# Design review: a minibinder for phage tail tube protein

The target is a phage tail tube protein from Enterobacterales.

Target sequence: MAGSNLQYQGKAFVRVNGQEYPTLDGATFTIGGQQRSPVIGYKVYGFKETPLQATVQATFPNHATLSLADINGMVDVTIIFETDIGSRFLLSRAWNTGQSTLSGGGDISTTFEATEAQAL

Starting binder: QNSSPPRRYAIPREILAELAEDRRELGLPVIPPLSITVDHEPTPEEEEEVFAAQDANLAAIREEIARRRRALQ

Predicted structure:
């Protein structure tokens, strides 16, 4: 069960246009990086390793006044992810993937990616 | 009594293929195509919001592609 992805649970804080939008608890964060442990990158597909992207899955509450269009347009934003145990990670220049779920209560669940995340 | 599955609203497959080709040609990421799931039966208001968001998303993507192409000339 040694997964190639480390996943944390916590809460995200998305900063865009001078505003900070906290997400609901229960967000998940997968730390990114080069997936270049010496064996896997060279075995199968020729010329290039695939970097793992950092990923945040999170839900904006209905009272945040963010529309689907607002969230989808978050294409160069800063995210601080705070884990349940208090660790924090920075995703610089993160982008929304365009995949969102609108819940019956008006909450919007969505996914962000970045090329890497940095421990704070 | 009607139980309905989640509704999925996605950009048509042909358009997504066109956008992916444009992204390859430009070598840069563009505004991603919006793919929305509504996990309940949407109200008419919710459905209009989804359609409006899709329309805005597609227009923004096409404008960004056009803008970047002009910058490369």
């Amino acid at each position: 069960m040694a997964g190639s992805n480390l996943q944390y649970q916590g809460k995200a804080f998305v900063r865009v246009n001078g505003q900070e939008y906290p997400t609901l608890d229960g967000a998940t964060f997968t730390i990114g990086g080069q997936q270049r442990s010496p064996v896997i990158g060279y075995k199968v597909y020729g010329f290039k390793e695939t970097p793992l992207q950092a990923t945040v899955q999170a839900t904006f509450p209905n009272h945040a006044t963010l529309s689907l269009a607002d969230i989808n347009g978050m294409v160069d934003v800063t995210i601080i992810f705070e884990t349940d145990i208090g660790s924090r990670f920075l995703l610089s220049r993160a982008w929304n993937t365009g995949q969102s779920t609108l819940s019956g209560g008006g909450d919007i669940s969505t996914t962000f990616e970045a090329t890497e995340a940095q421990a704070l | 009594q009607n139980s309905s599955p989640p509704r999925r609203y996605a950009i048509p497959r042909e358009i997504l293929a066109e956008l992916a080709e444009d992204r390859r040609e430009l070598g840069l990421p563009v505004i991603p195509p919006l793919s929305i799931t509504v996990d309940h039966e949407p109200t008419p208001e919710e459905e209009e919001e989804v359609f409006a968001a899709q329309d805005a998303n597609l227009a923004a993507i096409r404008e960004e592609i056009a803008r970047r192409r002009r910058a490369l000339q």

All structures and binding outcomes here are computed predictions, with no affinity measurements behind them.

## 1. A53T

Binder Ala53, in the second helix, rests against target Leu68 and Ala69. With threonine there, computed binding goes down sharply. The model finds no reliable placement for the binder, probably because a branched side chain crowds this close approach between helices. The starting sequence remains the working design.

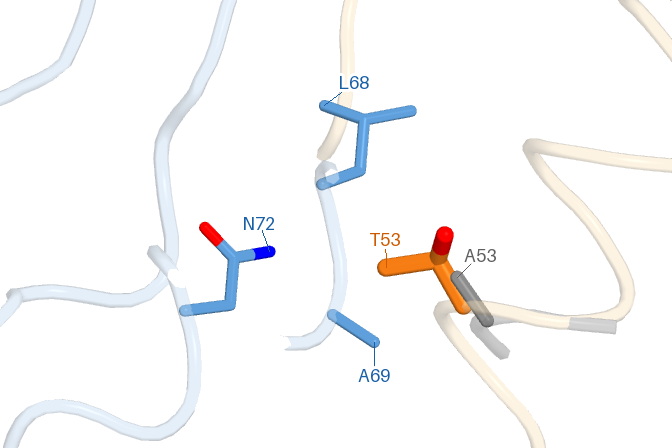
A53T beside target Leu68, Ala69 and Asn72, with the old side chain gray, the new one orange and the target's residues blue. Throughout, dashed lines are the polar contacts of just the one model drawn; some don't hold up in repeat predictions, and the text doesn't count them.

## 2. S35P

Ser35, in a binder loop, forms backbone hydrogen bonds with target Gly98 and Ser100. Proline is predicted to be strongly deleterious. No credible complex emerges, and the swap is dropped. Proline lacks an amide hydrogen and restricts the backbone, so it probably disrupts the pairing that this pose uses.

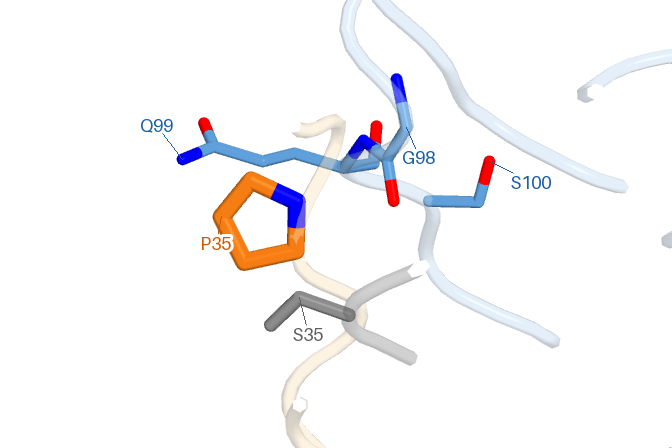
S35P laid onto the earlier pose, near target Gly98, Gln99 and Ser100.

## 3. P32R, L34H and N57Q

In the binder loop, Pro32 lies against target Thr97, and Leu34 against target Asn72 and Gly98. Binder Asn57, in the second helix, hydrogen-bonds to that same Asn72. Together the swaps increase predicted affinity, and all enter the working design.

The pose shifts. Arg32 only grazes target Thr97 and Glu113, while His34 contacts Thr97 and Gly98 and hydrogen-bonds to the Thr97 backbone. Gln57 lies on target Asn72 and bonds to the backbone of Asn96 and Thr97. Binder Pro29 now meets target Trp95 and Thr115, and binder Ala53 reaches Asn72. In exchange, binder Ser35 loses its backbone bond to Gly98, and binder Val38 eases off target Leu102. The new polar links to the target's backbone may explain the gain, but no single swap can be credited.

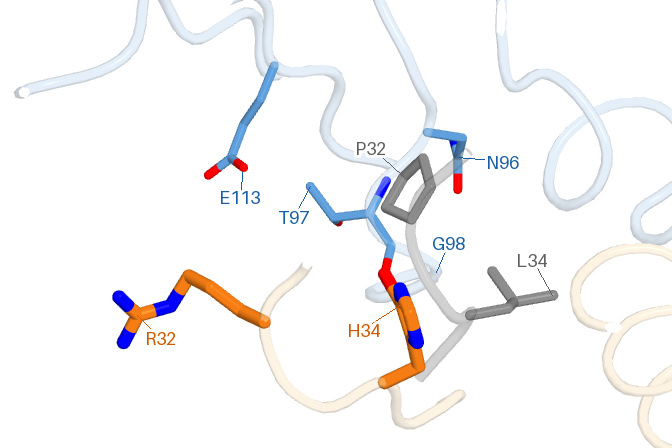
L34H and P32R near target Asn96, Thr97, Gly98 and Glu113, with the old binder laid onto the new pose.

## 4. H40N, E46V and V50W

Binder loop residue His40 contacts target Ser103 and Gly104, hydrogen-bonding to the latter's backbone. In the second helix, Glu46 leans on target Leu102 and Val50 brushes target Leu68. This combination is expected to hurt badly. It yields no dependable pose and is set aside. Lost contacts at 40 and 46 or crowding by tryptophan could each be responsible.

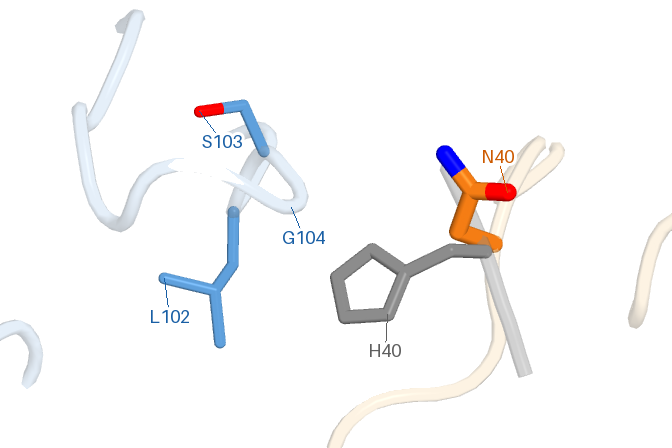
H40N laid onto the earlier pose, beside target Leu102, Ser103 and Gly104.

## 5. A53Q

Binder Ala53 now nestles among target Leu68, Ala69 and Asn72. With glutamine, the design is far less likely to bind, by the model. No convincing complex forms, and alanine stays. As with threonine, the likely problem is too little room, even for a flexible side chain.

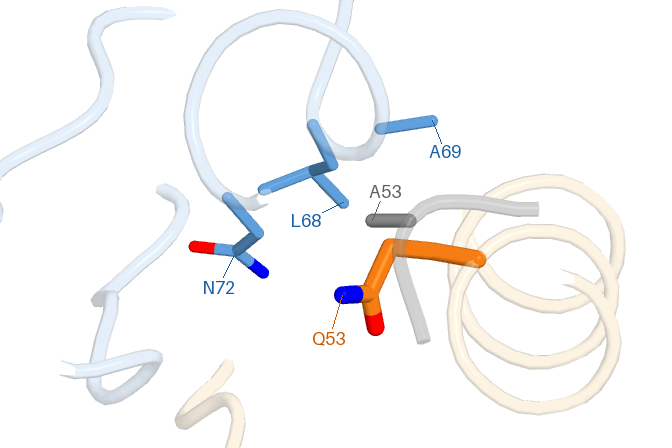
A53Q among target Leu68, Ala69 and Asn72.

## 6. S35P

In the shifted pose, binder Ser35 only skims target Gly98, Gln99 and Ser100. Proline is predicted to be beneficial here and joins the working design.

Pro35 touches those residues just as lightly, but its neighbors adjust. Binder Ile31 gains contact with target Trp95. Binder His34 meets Gln99 and now bonds to the Thr97 backbone through its own backbone instead of its side chain, while binder Gln57 loses its bond to Thr97. The contrast with step 2 suggests that once position 35 is released from backbone pairing, proline can usefully stiffen the loop.

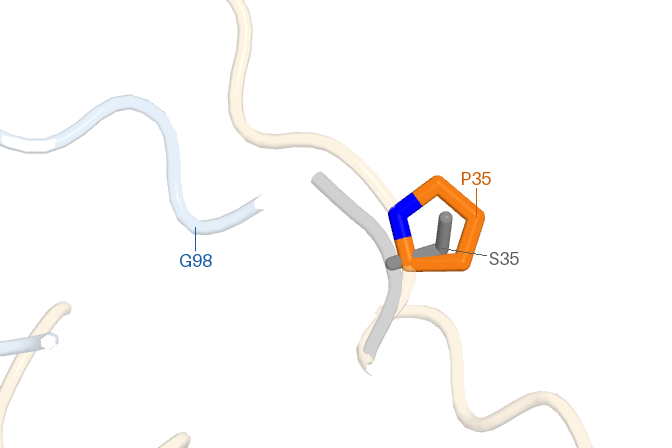
S35P next to target Gly98.

## 7. A52M, A53S and A60M

Along the binder's second helix, Ala52 grazes target Ala69, Ala53 sits against Leu68, Ala69 and Asn72, and Ala60 meets target Gly73 and Val75. Predicted affinity decreases steeply with these swaps. The model cannot place the variant with confidence, so the alanines remain. Larger side chains may hold the helix off the target, though this step cannot separate their effects.

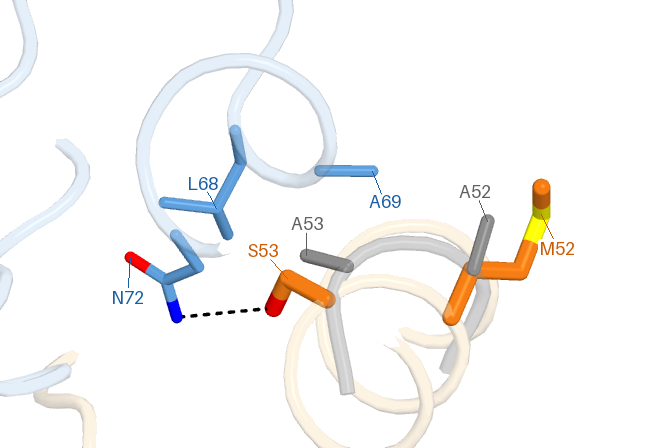
A53S and A52M facing target Leu68, Ala69 and Asn72.

## 8. P33L, H34P and E49A

Binder Pro33 lightly touches target Thr97, and binder His34 pairs with the Thr97 backbone and contacts Gln99. Glu49, in the binder's second helix, rests on target Leu68. Computed binding goes down, and the set is not kept.

Leu33 makes little contact with Thr97. Pro34 lies against Thr97 and Gln99 without the backbone bond, and Ala49 scarcely reaches Leu68. Binder Arg32 gains a salt bridge to target Glu113, and binder Gln57 a bond to the Asn72 backbone, but the losses at 34 and 49 plausibly outweigh these.

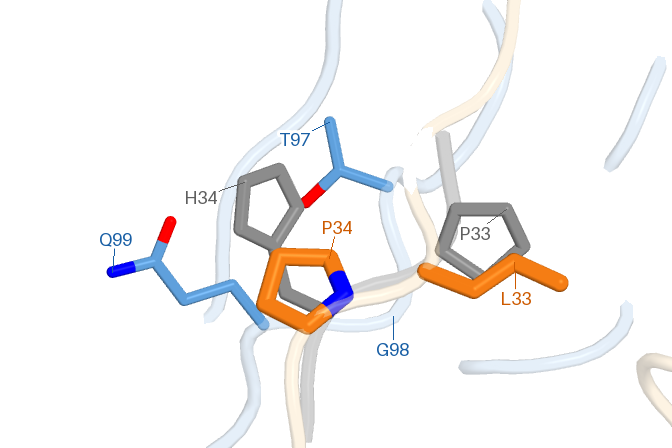
H34P and P33L alongside target Thr97, Gly98 and Gln99.

## 9. A53S

This step changes only binder Ala53, which contacts target Leu68, Ala69 and Asn72. Serine is expected to hurt greatly and is not adopted. It touches the same residues, so the contacts do not explain the result. A hydroxyl may be costly to bury in this snug site, and this swap alone could account for the drop in step 7.

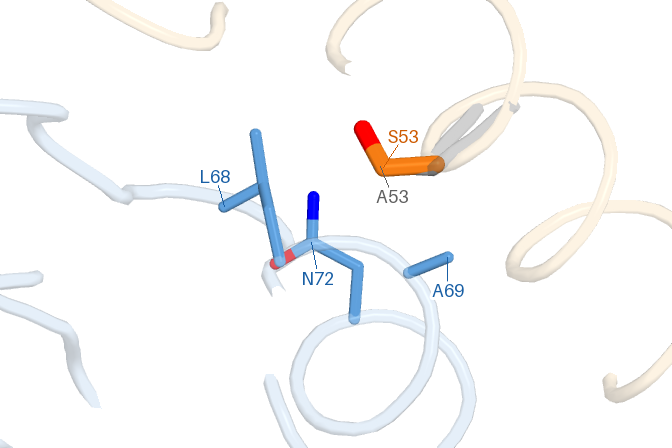
A53S against target Leu68, Ala69 and Asn72.

## 10. D39N

Asp39, just past the binder's second strand, contacts target Thr101 and Ser103, pairs with the Leu102 backbone and hydrogen-bonds to the Gly104 backbone. Asparagine is predicted to be highly deleterious. No trustworthy pose remains, and aspartate is retained. Since the two are similar in size, the site probably favors a charged carboxylate as its hydrogen-bond acceptor.

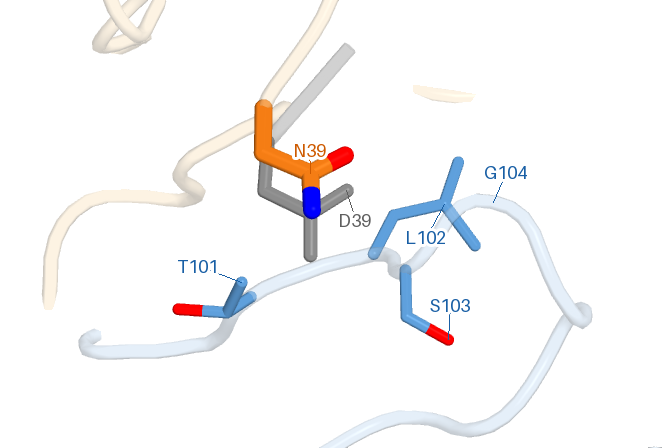
D39N laid onto the earlier pose, by target Thr101, Leu102, Ser103 and Gly104.

## 11. P29T

Pro29, in the binder loop, lies against target Trp95 and Thr115. Threonine makes the design less likely to bind, by the model, so proline stays. Thr29 gives up those contacts and merely brushes target Gln53, although binder Gln57 regains its bond to the target's Thr97 backbone. The proline ring probably fits the flat tryptophan surface better.

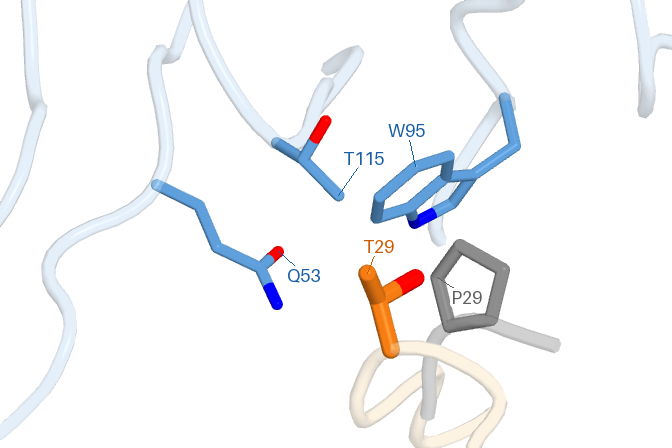
P29T near target Gln53, Trp95 and Thr115.

## 12. V38P

Val38, in the binder's second strand, has only slight contact with target Leu102. Computed binding falls a long way with proline. The variant has no reliable pose and is discarded. Binder Thr37 and Asp39 on either side pair with the target's backbone, and proline likely distorts the strand that aligns them.

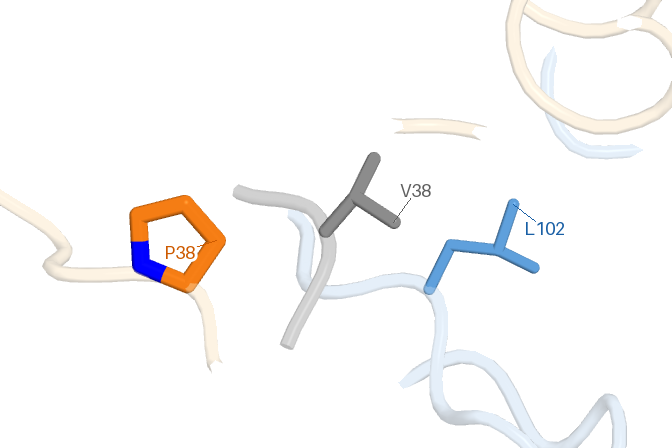
V38P laid onto the earlier pose, beside target Leu102.

## 13. D39F

Phenylalanine replaces binder Asp39, which lies along target Thr101 to Gly104 and bonds to the backbone there. Predicted affinity decreases drastically. The model settles on no clear complex, and the working design is unchanged. An aromatic ring cannot reproduce the side-chain bond to Gly104, which fits the preference for a carboxylate inferred in step 10.

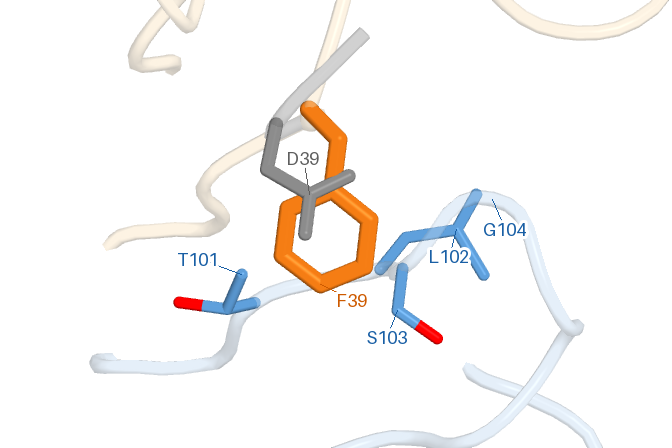
D39F laid onto the earlier pose, along target Thr101, Leu102, Ser103 and Gly104.

## 14. P33L

Binder loop residue Pro33 makes only glancing contact with target Thr97. Leucine on its own is expected to help, and it is carried forward. Leu33 settles against Thr97, and the backbone of binder Val30 gains a hydrogen bond to target Gln53. Longer reach or a freer backbone may improve the loop's fit. The decline in step 8 therefore probably involves H34P, E49A or both.

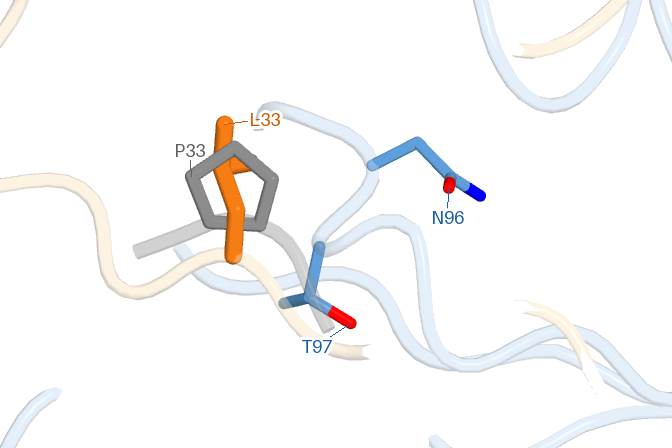
P33L beside target Asn96 and Thr97.

## 15. I31A, R32S and V50A

In the working design, Ile31 rests on target Trp95, Arg32 forms a salt bridge with target Glu113, and helix residue Val50 skims target Leu68. Shortening all three is predicted to be severely deleterious. No credible pose is found, and the swaps are rejected. Losing nonpolar contact and a charge pair together is a plausible cause, but each swap's share is unknown.

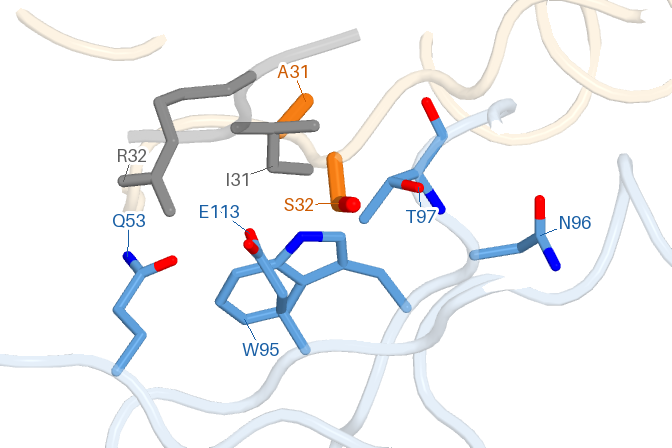
R32S and I31A laid onto the earlier pose, near target Gln53, Trp95, Asn96, Thr97 and Glu113.

## 16. P35T

Binder Pro35 sits loosely by target Gly98, Gln99 and Ser100. With threonine, predicted affinity decreases, so proline is kept. Thr35 makes the same faint contacts, but binder Leu33 loses its packing against target Thr97. Both serine and threonine trail proline here, which suggests that the ring helps by shaping the loop.

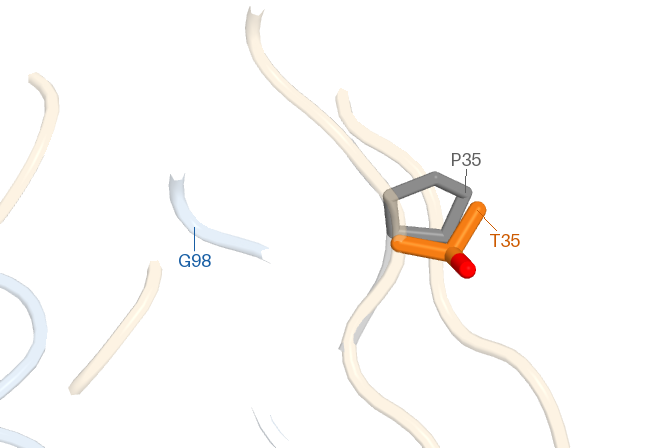
P35T next to target Gly98.

## The final design and what the target favors

The best design comes from step 14 and carries P32R, P33L, L34H, S35P and N57Q. By the model, it is far more likely to bind than the start, and its interface is predicted with confidence.

Final binder: QNSSPPRRYAIPREILAELAEDRRELGLPVIRLHPITVDHEPTPEEEEEVFAAQDAQLAAIREEIARRRRALQ

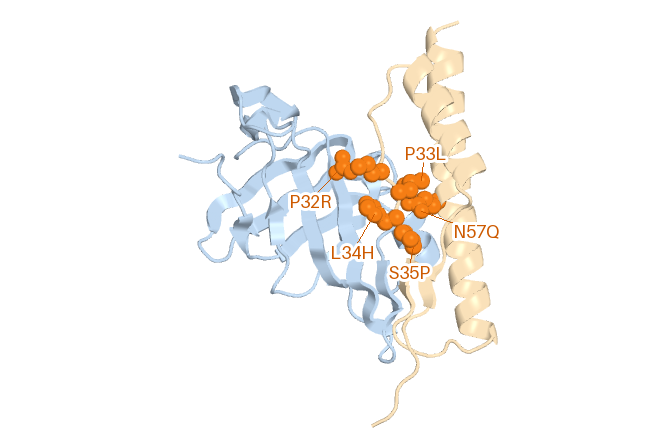
The whole final complex, with the target pale blue, the binder pale orange and side chains that differ from the start as orange spheres.

The predictions favor a binder that pairs its backbone with target Ser100 and Leu102, here through Thr37 and Asp39. Binder position 39 prefers aspartate to asparagine or phenylalanine, and proline is best avoided at 38. Binder His40 and Glu46 flank this pairing, though neither is tested alone.

In the binder loop, the model favors nonpolar Pro29 and Ile31 on target Trp95, Arg32 by target Glu113, and Leu33 and the His34 backbone against target Thr97. Of these, only positions 29 and 33 are isolated by single swaps. Proline suits binder position 35 only when that residue is free of backbone pairing.

On the binder's second helix, the clearest predicted need is a small, nonpolar alanine at 53 against target Leu68, Ala69 and Asn72, where serine, threonine and glutamine should be avoided. Binder Glu49, Ala56, Ala60 and Glu64 extend this face from target Leu68 to Val75, while binder Gln57 supplies an amide that reaches the backbone of target Asn96.